Side-chain requirements for a minibinder to a bacterial Fe2OG dioxygenase domain

The site on this bacterial Fe2OG dioxygenase domain-containing protein posed a mixed chemical problem. Its strands and loops set aliphatic and aromatic side chains among lysines and exposed backbone, so a partner had to cover nonpolar surface while accommodating charges and hydrogen-bonding groups. The starting point was a helical binder of 90 residues.

Target sequence: MPDAEVMLLRQLALPGPAEALLQQLIEQIAWRQEEIELWGKRYLQPRLIAWHGDVGRSYRYSGLALEPQPWTPLLQALRHAVETACGDVFNSVLLNYYRNGRDSMGMHSDDEPELGEQPLIASLSLGEPRNLIFKHKRISTLAPVQVPLPSGSLLLMKGDTQRYWKHGIAKSNRPLGPRVNLTFRQIL

Starting binder: GEKERVLEFFRLQEELIKEFEKTGDAEKFLKKFEKLKDKYEGASELLSKLADKFLDVMEYMAFILDVEELKELARDMSKAMYEEWKRKNQ

Modelled complex:
Amino acid sequence: MPDAEVMLLRQLALPGPAEALLQQLIEQIAWRQEEIELWGKRYLQPRLIAWHGDVGRSYRYSGLALEPQPWTPLLQALRHAVETACGDVFNSVLLNYYRNGRDSMGMHSDDEPELGEQPLIASLSLGEPRNLIFKHKRISTLAPVQVPLPSGSLLLMKGDTQRYWKHGIAKSNRPLGPRVNLTFRQIL
Amino acid sequence: GEKERVLEFFRLQEELIKEFEKTGDAEKFLKKFEKLKDKYEGASELLSKLADKFLDVMEYMAFILDVEELKELARDMSKAMYEEWKRKNQ
């Protein structure tokens, strides 16, 4: 993948069995379903989300300043496992809950100004494996790259990855089980 | 000049949308639209911004909408693009 710095750790050392952690997150997190507005029409996003992080690490989303929910003991344990593996610290986590194969994520980049020019992003996956699809923003002749994300894996994205690549998770008609993704970020 | 090139872009976009409506092949449509956008890069600053936004929205929504919803979105956005360009160039 030219213009990208992406690494997959297939199994992170977790503070417990992945299946138990998945069920705890599904039960404990105050999930909500957001809408997106595109050229005057509103669409319900096909997944659930939650936002947690350090006090004052707000994020502007759709023109609104969003304050994160506080870290929970479960999220702190996961944060520490990720920080140990990365050798760095994170002050924010976005959780995405894919209830089944019909839940998806549109092609985008994590390139908001609050993340800086070369964001370090650590993406922990629990539950049903899904393929993360990368597409180069500028070189249209490059084929998309599929990265399978198994339960317990940690995807690291850094360097110029968000500047030059989009990523997303396509809808599937297969009877897929639940997946929770935890995307750890450094909000500046 | 600039107006003629921009109107040619919209005519070609219409042809691509009609093909997509007929075939339902979103991947082929997006690939052809990206080439069309690149061909008219620099024809108009406004057109380039609108075409970039069209591609971004379509690529995002292709993973979310079913094919029939995506066809409708393509048609609605192309109409909005033309009206926006026309309004700012009266």

Every structure and effect described here was computed by a predictive model, and none was measured. Each variant was made from, and compared with, the best design so far, called the reference.

1. M61L and I64V altered binder helix 3, where Met61 lay against target Leu38 and Tyr43, and Ile64 against target Pro46 and Gly106. All told, the variant was predicted to bind more strongly, and it became the reference. Leu61 kept both partners; Val64 left Gly106 but retained Pro46 and a backbone hydrogen bond to target Lys171. Binder Tyr60 also reached target His108. The compact side chains may have seated the helix better, though neither could be credited alone.

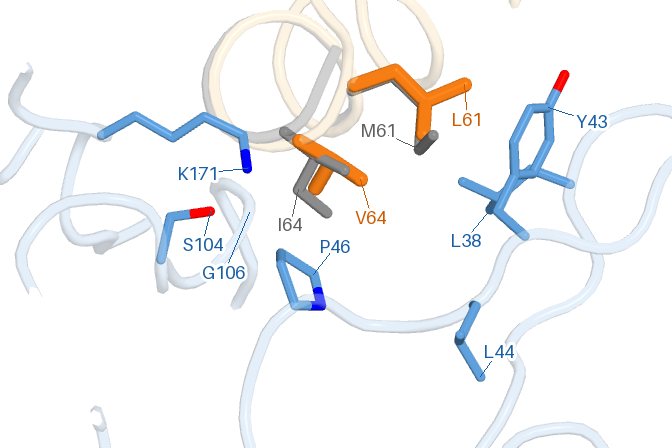
I64V and M61L near target Leu38, Tyr43 and Pro46, with old side chains gray, new ones orange and target residues blue. Only one of the repeated predictions is pictured each time, with dashes for its possible hydrogen bonds; the text goes by what most predictions agree on, which may be fewer bonds.

2. Y60H replaced a tyrosine that touched target Ile36, Leu38, Gly106 and His108 and hydrogen-bonded to Gln45; M81L replaced a methionine resting on target Trp39. Relative to the reference, predicted binding persisted about unchanged. His60 lost His108 and Gln45 but bonded to the backbone of target Met107, while Leu81 still met Trp39. Similar packing and a substitute hydrogen bond probably sufficed. The reference was kept.

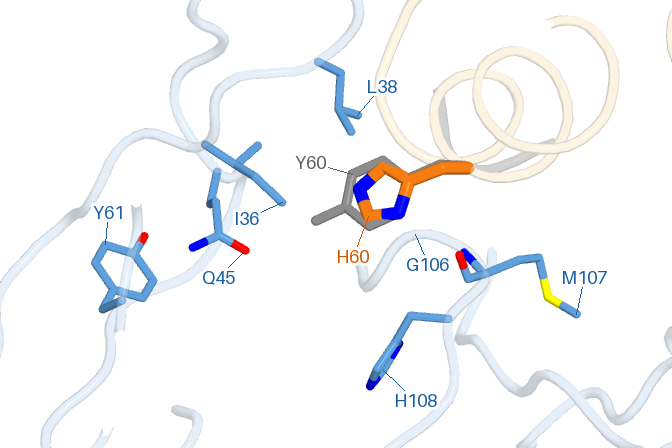
Y60H among target Ile36, Leu38, Gln45 and Met107.

3. E59L removed a glutamate salt-bridged to target Lys135 and Lys166, and A80G an alanine that grazed target Trp39. The pair was expected to lower affinity. Leu59 lay against both lysines without offering a polar partner, and Gly80 made no lasting contact. Lost polar bonding was a plausible cause, as was glycine's tendency to loosen a helix.

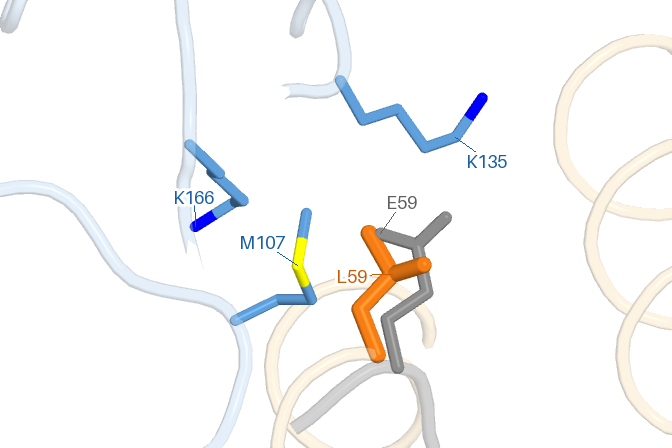
E59L beside target Lys135 and Lys166.

4. F54E changed a phenylalanine at the fringe of target Trp39, and V64W the valine on target Pro46. Given these replacements, the model expected greatly diminished binding. Trp64 spread onto target Ile36, Tyr43 and Gln45, but binder Tyr60 lost its bond to Gln45 and binder Val57 left target Leu38. The indole may have displaced its neighbors, or Glu54, still marginal to the interface, may have disturbed the binder's fold.

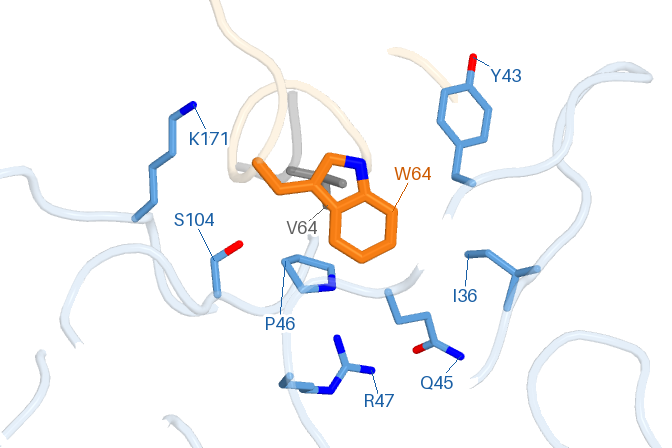
V64W near target Ile36, Tyr43, Gln45 and Pro46.

5. E59D shortened the acid bridging target Lys135 and Lys166, while L61W enlarged the residue on target Leu38 and Tyr43. In the prediction, this combination appeared strongly unfavorable to binding. Asp59 reached only Lys166. Trp61 added target Ile36, but binder Tyr60 lost both Ile36 and Leu38, suggesting crowding alongside the acid's reduced reach.

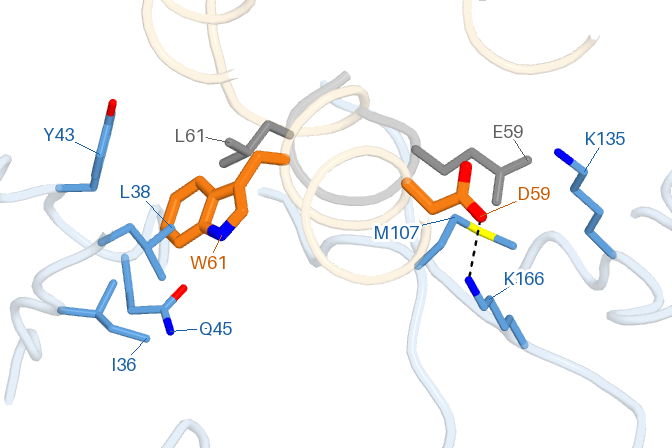
L61W and E59D with target Ile36, Leu38, Tyr43, Lys135 and Lys166.

6. L61M restored methionine against target Leu38 and Tyr43, and D66P replaced a loop aspartate paired with target Arg102. Overall, the variant was predicted to bind more weakly. Met61 kept the same partners, but Pro66 had none, and binder Tyr60 slipped off Leu38. The missing salt bridge, a stiffened loop or the reversion could each have contributed.

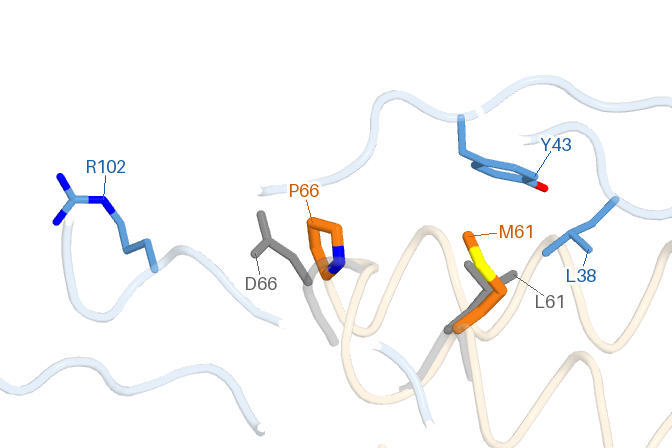
L61M and D66P near target Leu38, Tyr43 and Arg102.

7. L61Q changed the leucine on target Leu38 and Tyr43. F63Y added a hydroxyl to a ring enclosed by target Met105, Gly106, Met107, Ile133, Gly168, Ile169 and Ala170. Against the reference, modelled binding deteriorated. Tyr63 preserved those contacts, whereas Gln61 lost Tyr43 and binder Val57 and Tyr60 withdrew from Leu38. A polar amide probably suited this hydrophobic patch poorly.

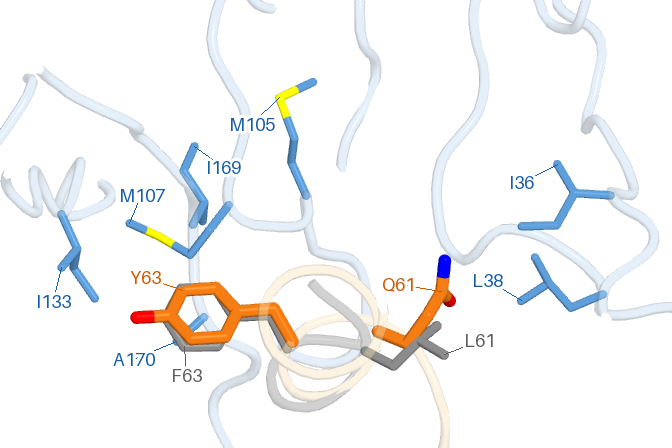
F63Y and L61Q with target Leu38, Met107, Ile133 and Ile169.

8. E34R, in helix 2, and D76L, in helix 4, removed acids paired with target Lys135 and Lys41, respectively. These replacements were expected to reduce affinity. Arg34 bonded to the backbone of target Lys137 but brought positive charge close to Lys135, and Leu76 scarcely reached Lys41. Repulsion may have added to the loss of the ion pairs.

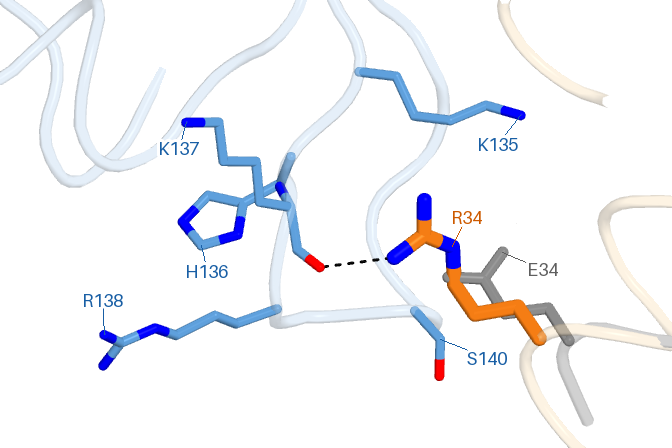
E34R near target Lys135, Lys137 and Ser140.

9. L61V trimmed the leucine on target Leu38 and Tyr43, and V64D put an acid where valine met target Pro46. The model expected essentially unaltered binding, so the reference stood. Val61 lost Tyr43, while Asp64 kept Pro46, formed a salt bridge with target Arg47 and hydrogen-bonded to Ser104 and the Gly106 backbone. Polar gains may have offset poorer packing.

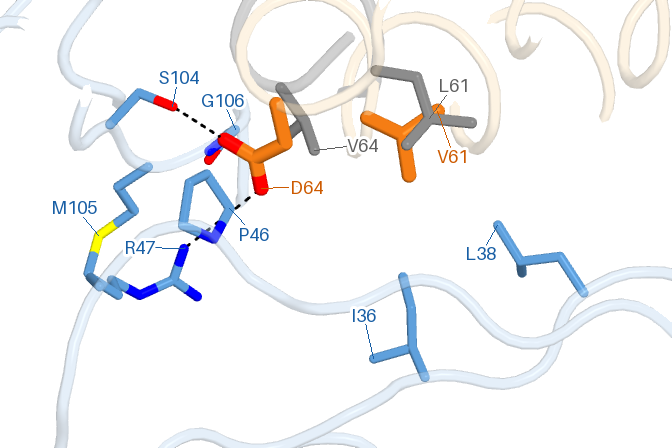
V64D and L61V with target Leu38, Pro46, Arg47, Ser104 and Gly106.

10. F63A removed the ring from the pocket around target Met107 and Ile133; A80L enlarged the alanine bordering target Trp39. Together they appeared unfavorable to predicted binding. Ala63 retained only the backbone hydrogen bond to target Ser104, and Leu80 remained peripheral. The vacated pocket was the likelier cause.

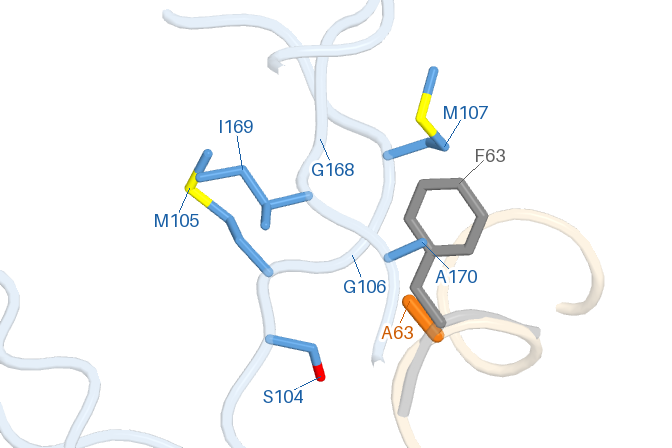
F63A facing target Ser104, Met107, Ile169 and Ala170.

11. D38N altered a binder aspartate hydrogen-bonded to target Ser140, and D56K reversed the charge of one paired with target Lys166. On balance, the variant was computed to bind more weakly. Asn38 hardly met Ser140, and Lys56 found no stable partner. Both polar links were gone, and a lysine presumably suited this basic surface poorly.

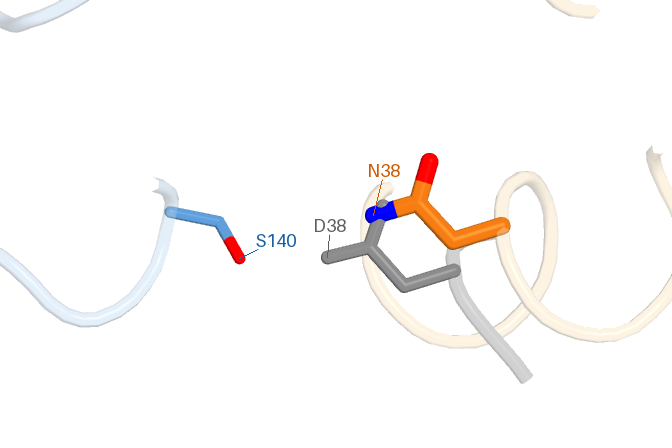
D38N beside target Ser140.

12. L50V shortened a leucine just brushing target Trp39, and D76N neutralized the partner of target Lys41. Predicted binding remained near that of the reference, which was retained. Val50 stayed marginal and Asn76 lost contact. The Lys41 salt bridge thus seemed dispensable, pointing toward Arg34 as the greater liability in variant 8.

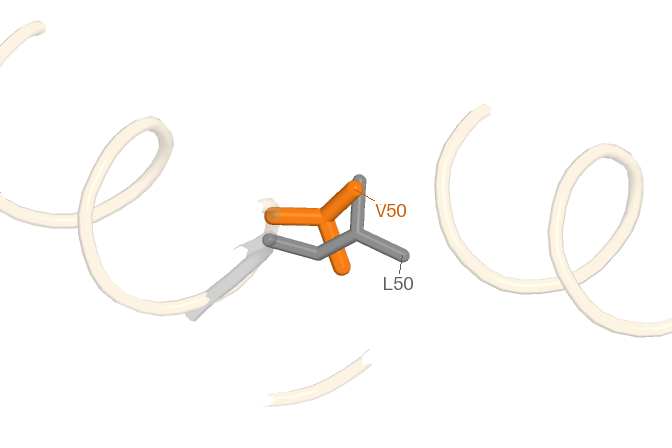
L50V, with no target residue close enough to be drawn.

13. L73R and A80E replaced helix 4 residues that only skimmed target Tyr43 and Trp39, respectively. The pair was expected to raise affinity, and this variant became the reference. Arg73 hydrogen-bonded to Tyr43 and the Trp39 backbone, lying against target Lys41 despite their like charges. Glu80 also bonded to Trp39, and binder Phe54 settled against it. Longer polar side chains apparently engaged a previously underused edge.

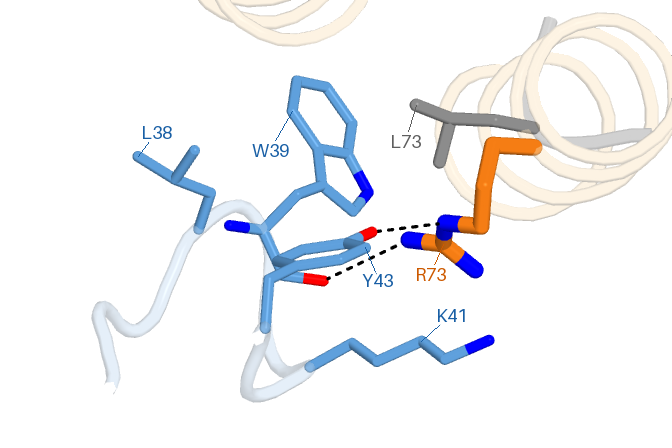
L73R among target Leu38, Trp39, Lys41 and Tyr43.

14. E34N changed the glutamate that touched target Ser140 and paired with Lys135; E80L removed the new hydrogen bond to target Trp39. The model expected binding to be about the same, leaving the reference in place. Asn34 kept only Ser140, while Leu80 and binder Leu50 packed against Trp39. Neither lost bond seemed essential, although the added packing may have compensated.

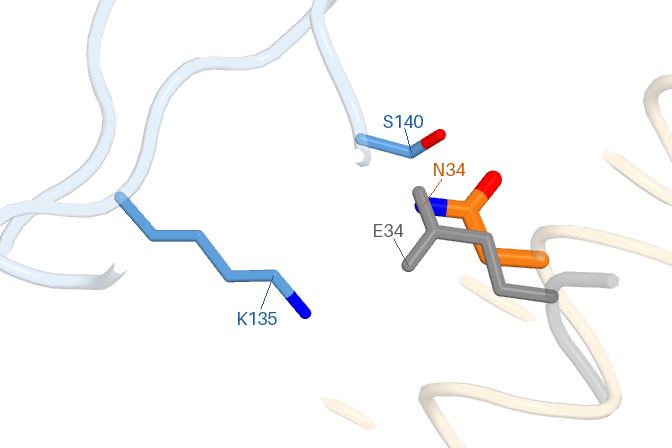
E34N near target Lys135 and Ser140.

15. F54Y added a hydroxyl to the ring on target Trp39, and L65K placed a charge where a loop leucine met target Tyr43. This combination was predicted to be highly unfavorable to binding. No reliable arrangement of the complex emerged, so contacts could not explain the result. A lysine near target Arg102 and Lys171, or a buried hydroxyl, might have been responsible.

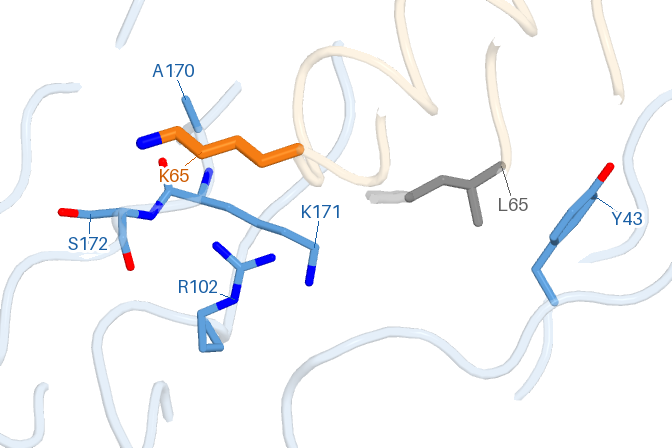
L65K, laid onto the earlier design's pose, near target Tyr43, Arg102 and Lys171.

16. F54D replaced the same ring on target Trp39 with an acid, and D66E lengthened the partner of target Arg102. Compared with the reference, computed binding deteriorated sharply. Again the model could not place the binder with confidence. Every variant with a more polar residue 54 had fared badly, suggesting a structural role for phenylalanine, though each carried a second replacement.

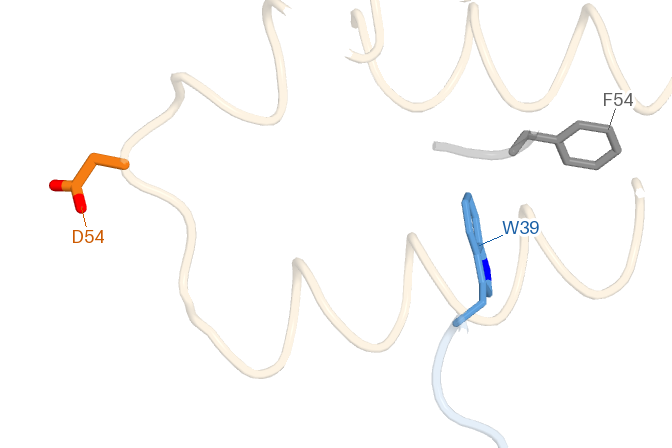
F54D, laid onto the earlier design's pose, beside target Trp39.

17. L61N changed the leucine on target Leu38 and Tyr43, and F63L the ring in the pocket around target Met107. The two were expected to lower affinity greatly. Asn61 all but lost both partners, and Leu63 no longer reached target Ile133 or Ile169. Binder Phe54 also left target Trp39. Loosening two hydrophobic anchors at once probably accounted for the loss.

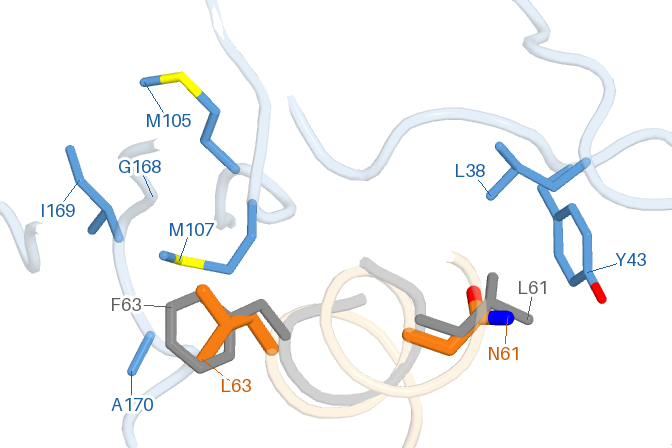
F63L and L61N with target Leu38, Tyr43, Met107 and Ile169.

18. E59Q neutralized the glutamate between target Lys135 and Lys166, and F63Y again modified the ring against target Met107 and Ile133. Given both, the model expected little change in binding, and the reference was kept. Gln59 hydrogen-bonded to Lys166, suggesting that a long polar group could stand in for the acid. Tyr63 filled the pocket as before, making Gln61 the more probable problem in variant 7.

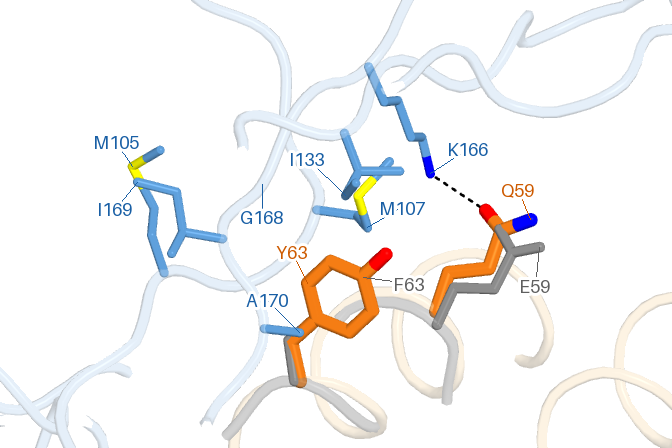
F63Y and E59Q near target Met107, Ile133, Lys166 and Ile169.

The best design overall was variant 13, which carried M61L, I64V, L73R and A80E. It had a confidently modelled interface and was predicted to bind better than the starting design.

Final binder: GEKERVLEFFRLQEELIKEFEKTGDAEKFLKKFEKLKDKYEGASELLSKLADKFLDVMEYLAFVLDVEELKERARDMSKEMYEEWKRKNQ

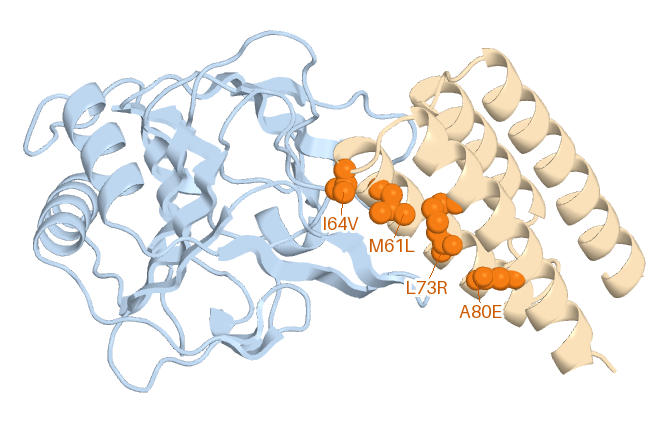
The final complex, with the target pale blue, the binder pale orange and side chains differing from the start as orange spheres.

The predictions favored an interface built on binder helix 3, although paired replacements left individual contributions uncertain. Position 63 was best served by phenylalanine or tyrosine, filling the pocket around target Met107, Ile133 and Ile169. Position 61 suited a moderate aliphatic residue, such as leucine, against target Leu38 and Tyr43. Position 60 accepted tyrosine or histidine, and position 64 a compact valine or an aspartate with polar partners.

Around this core, the predictions favored glutamate or glutamine at 59 facing target Lys166, and retention of binder Phe54, Asp56, Leu65 and Asp66. On helix 4, they favored Arg73 bonding to target Trp39 and Tyr43, accompanied by glutamate or leucine at 80; the acids at 34 and 76 appeared optional. They argued against tryptophan at 61 or 64, amides at 61, smaller nonaromatic residues at 63, added polarity at 54, and positive charge at 34, 56 or 65, near the target's lysines.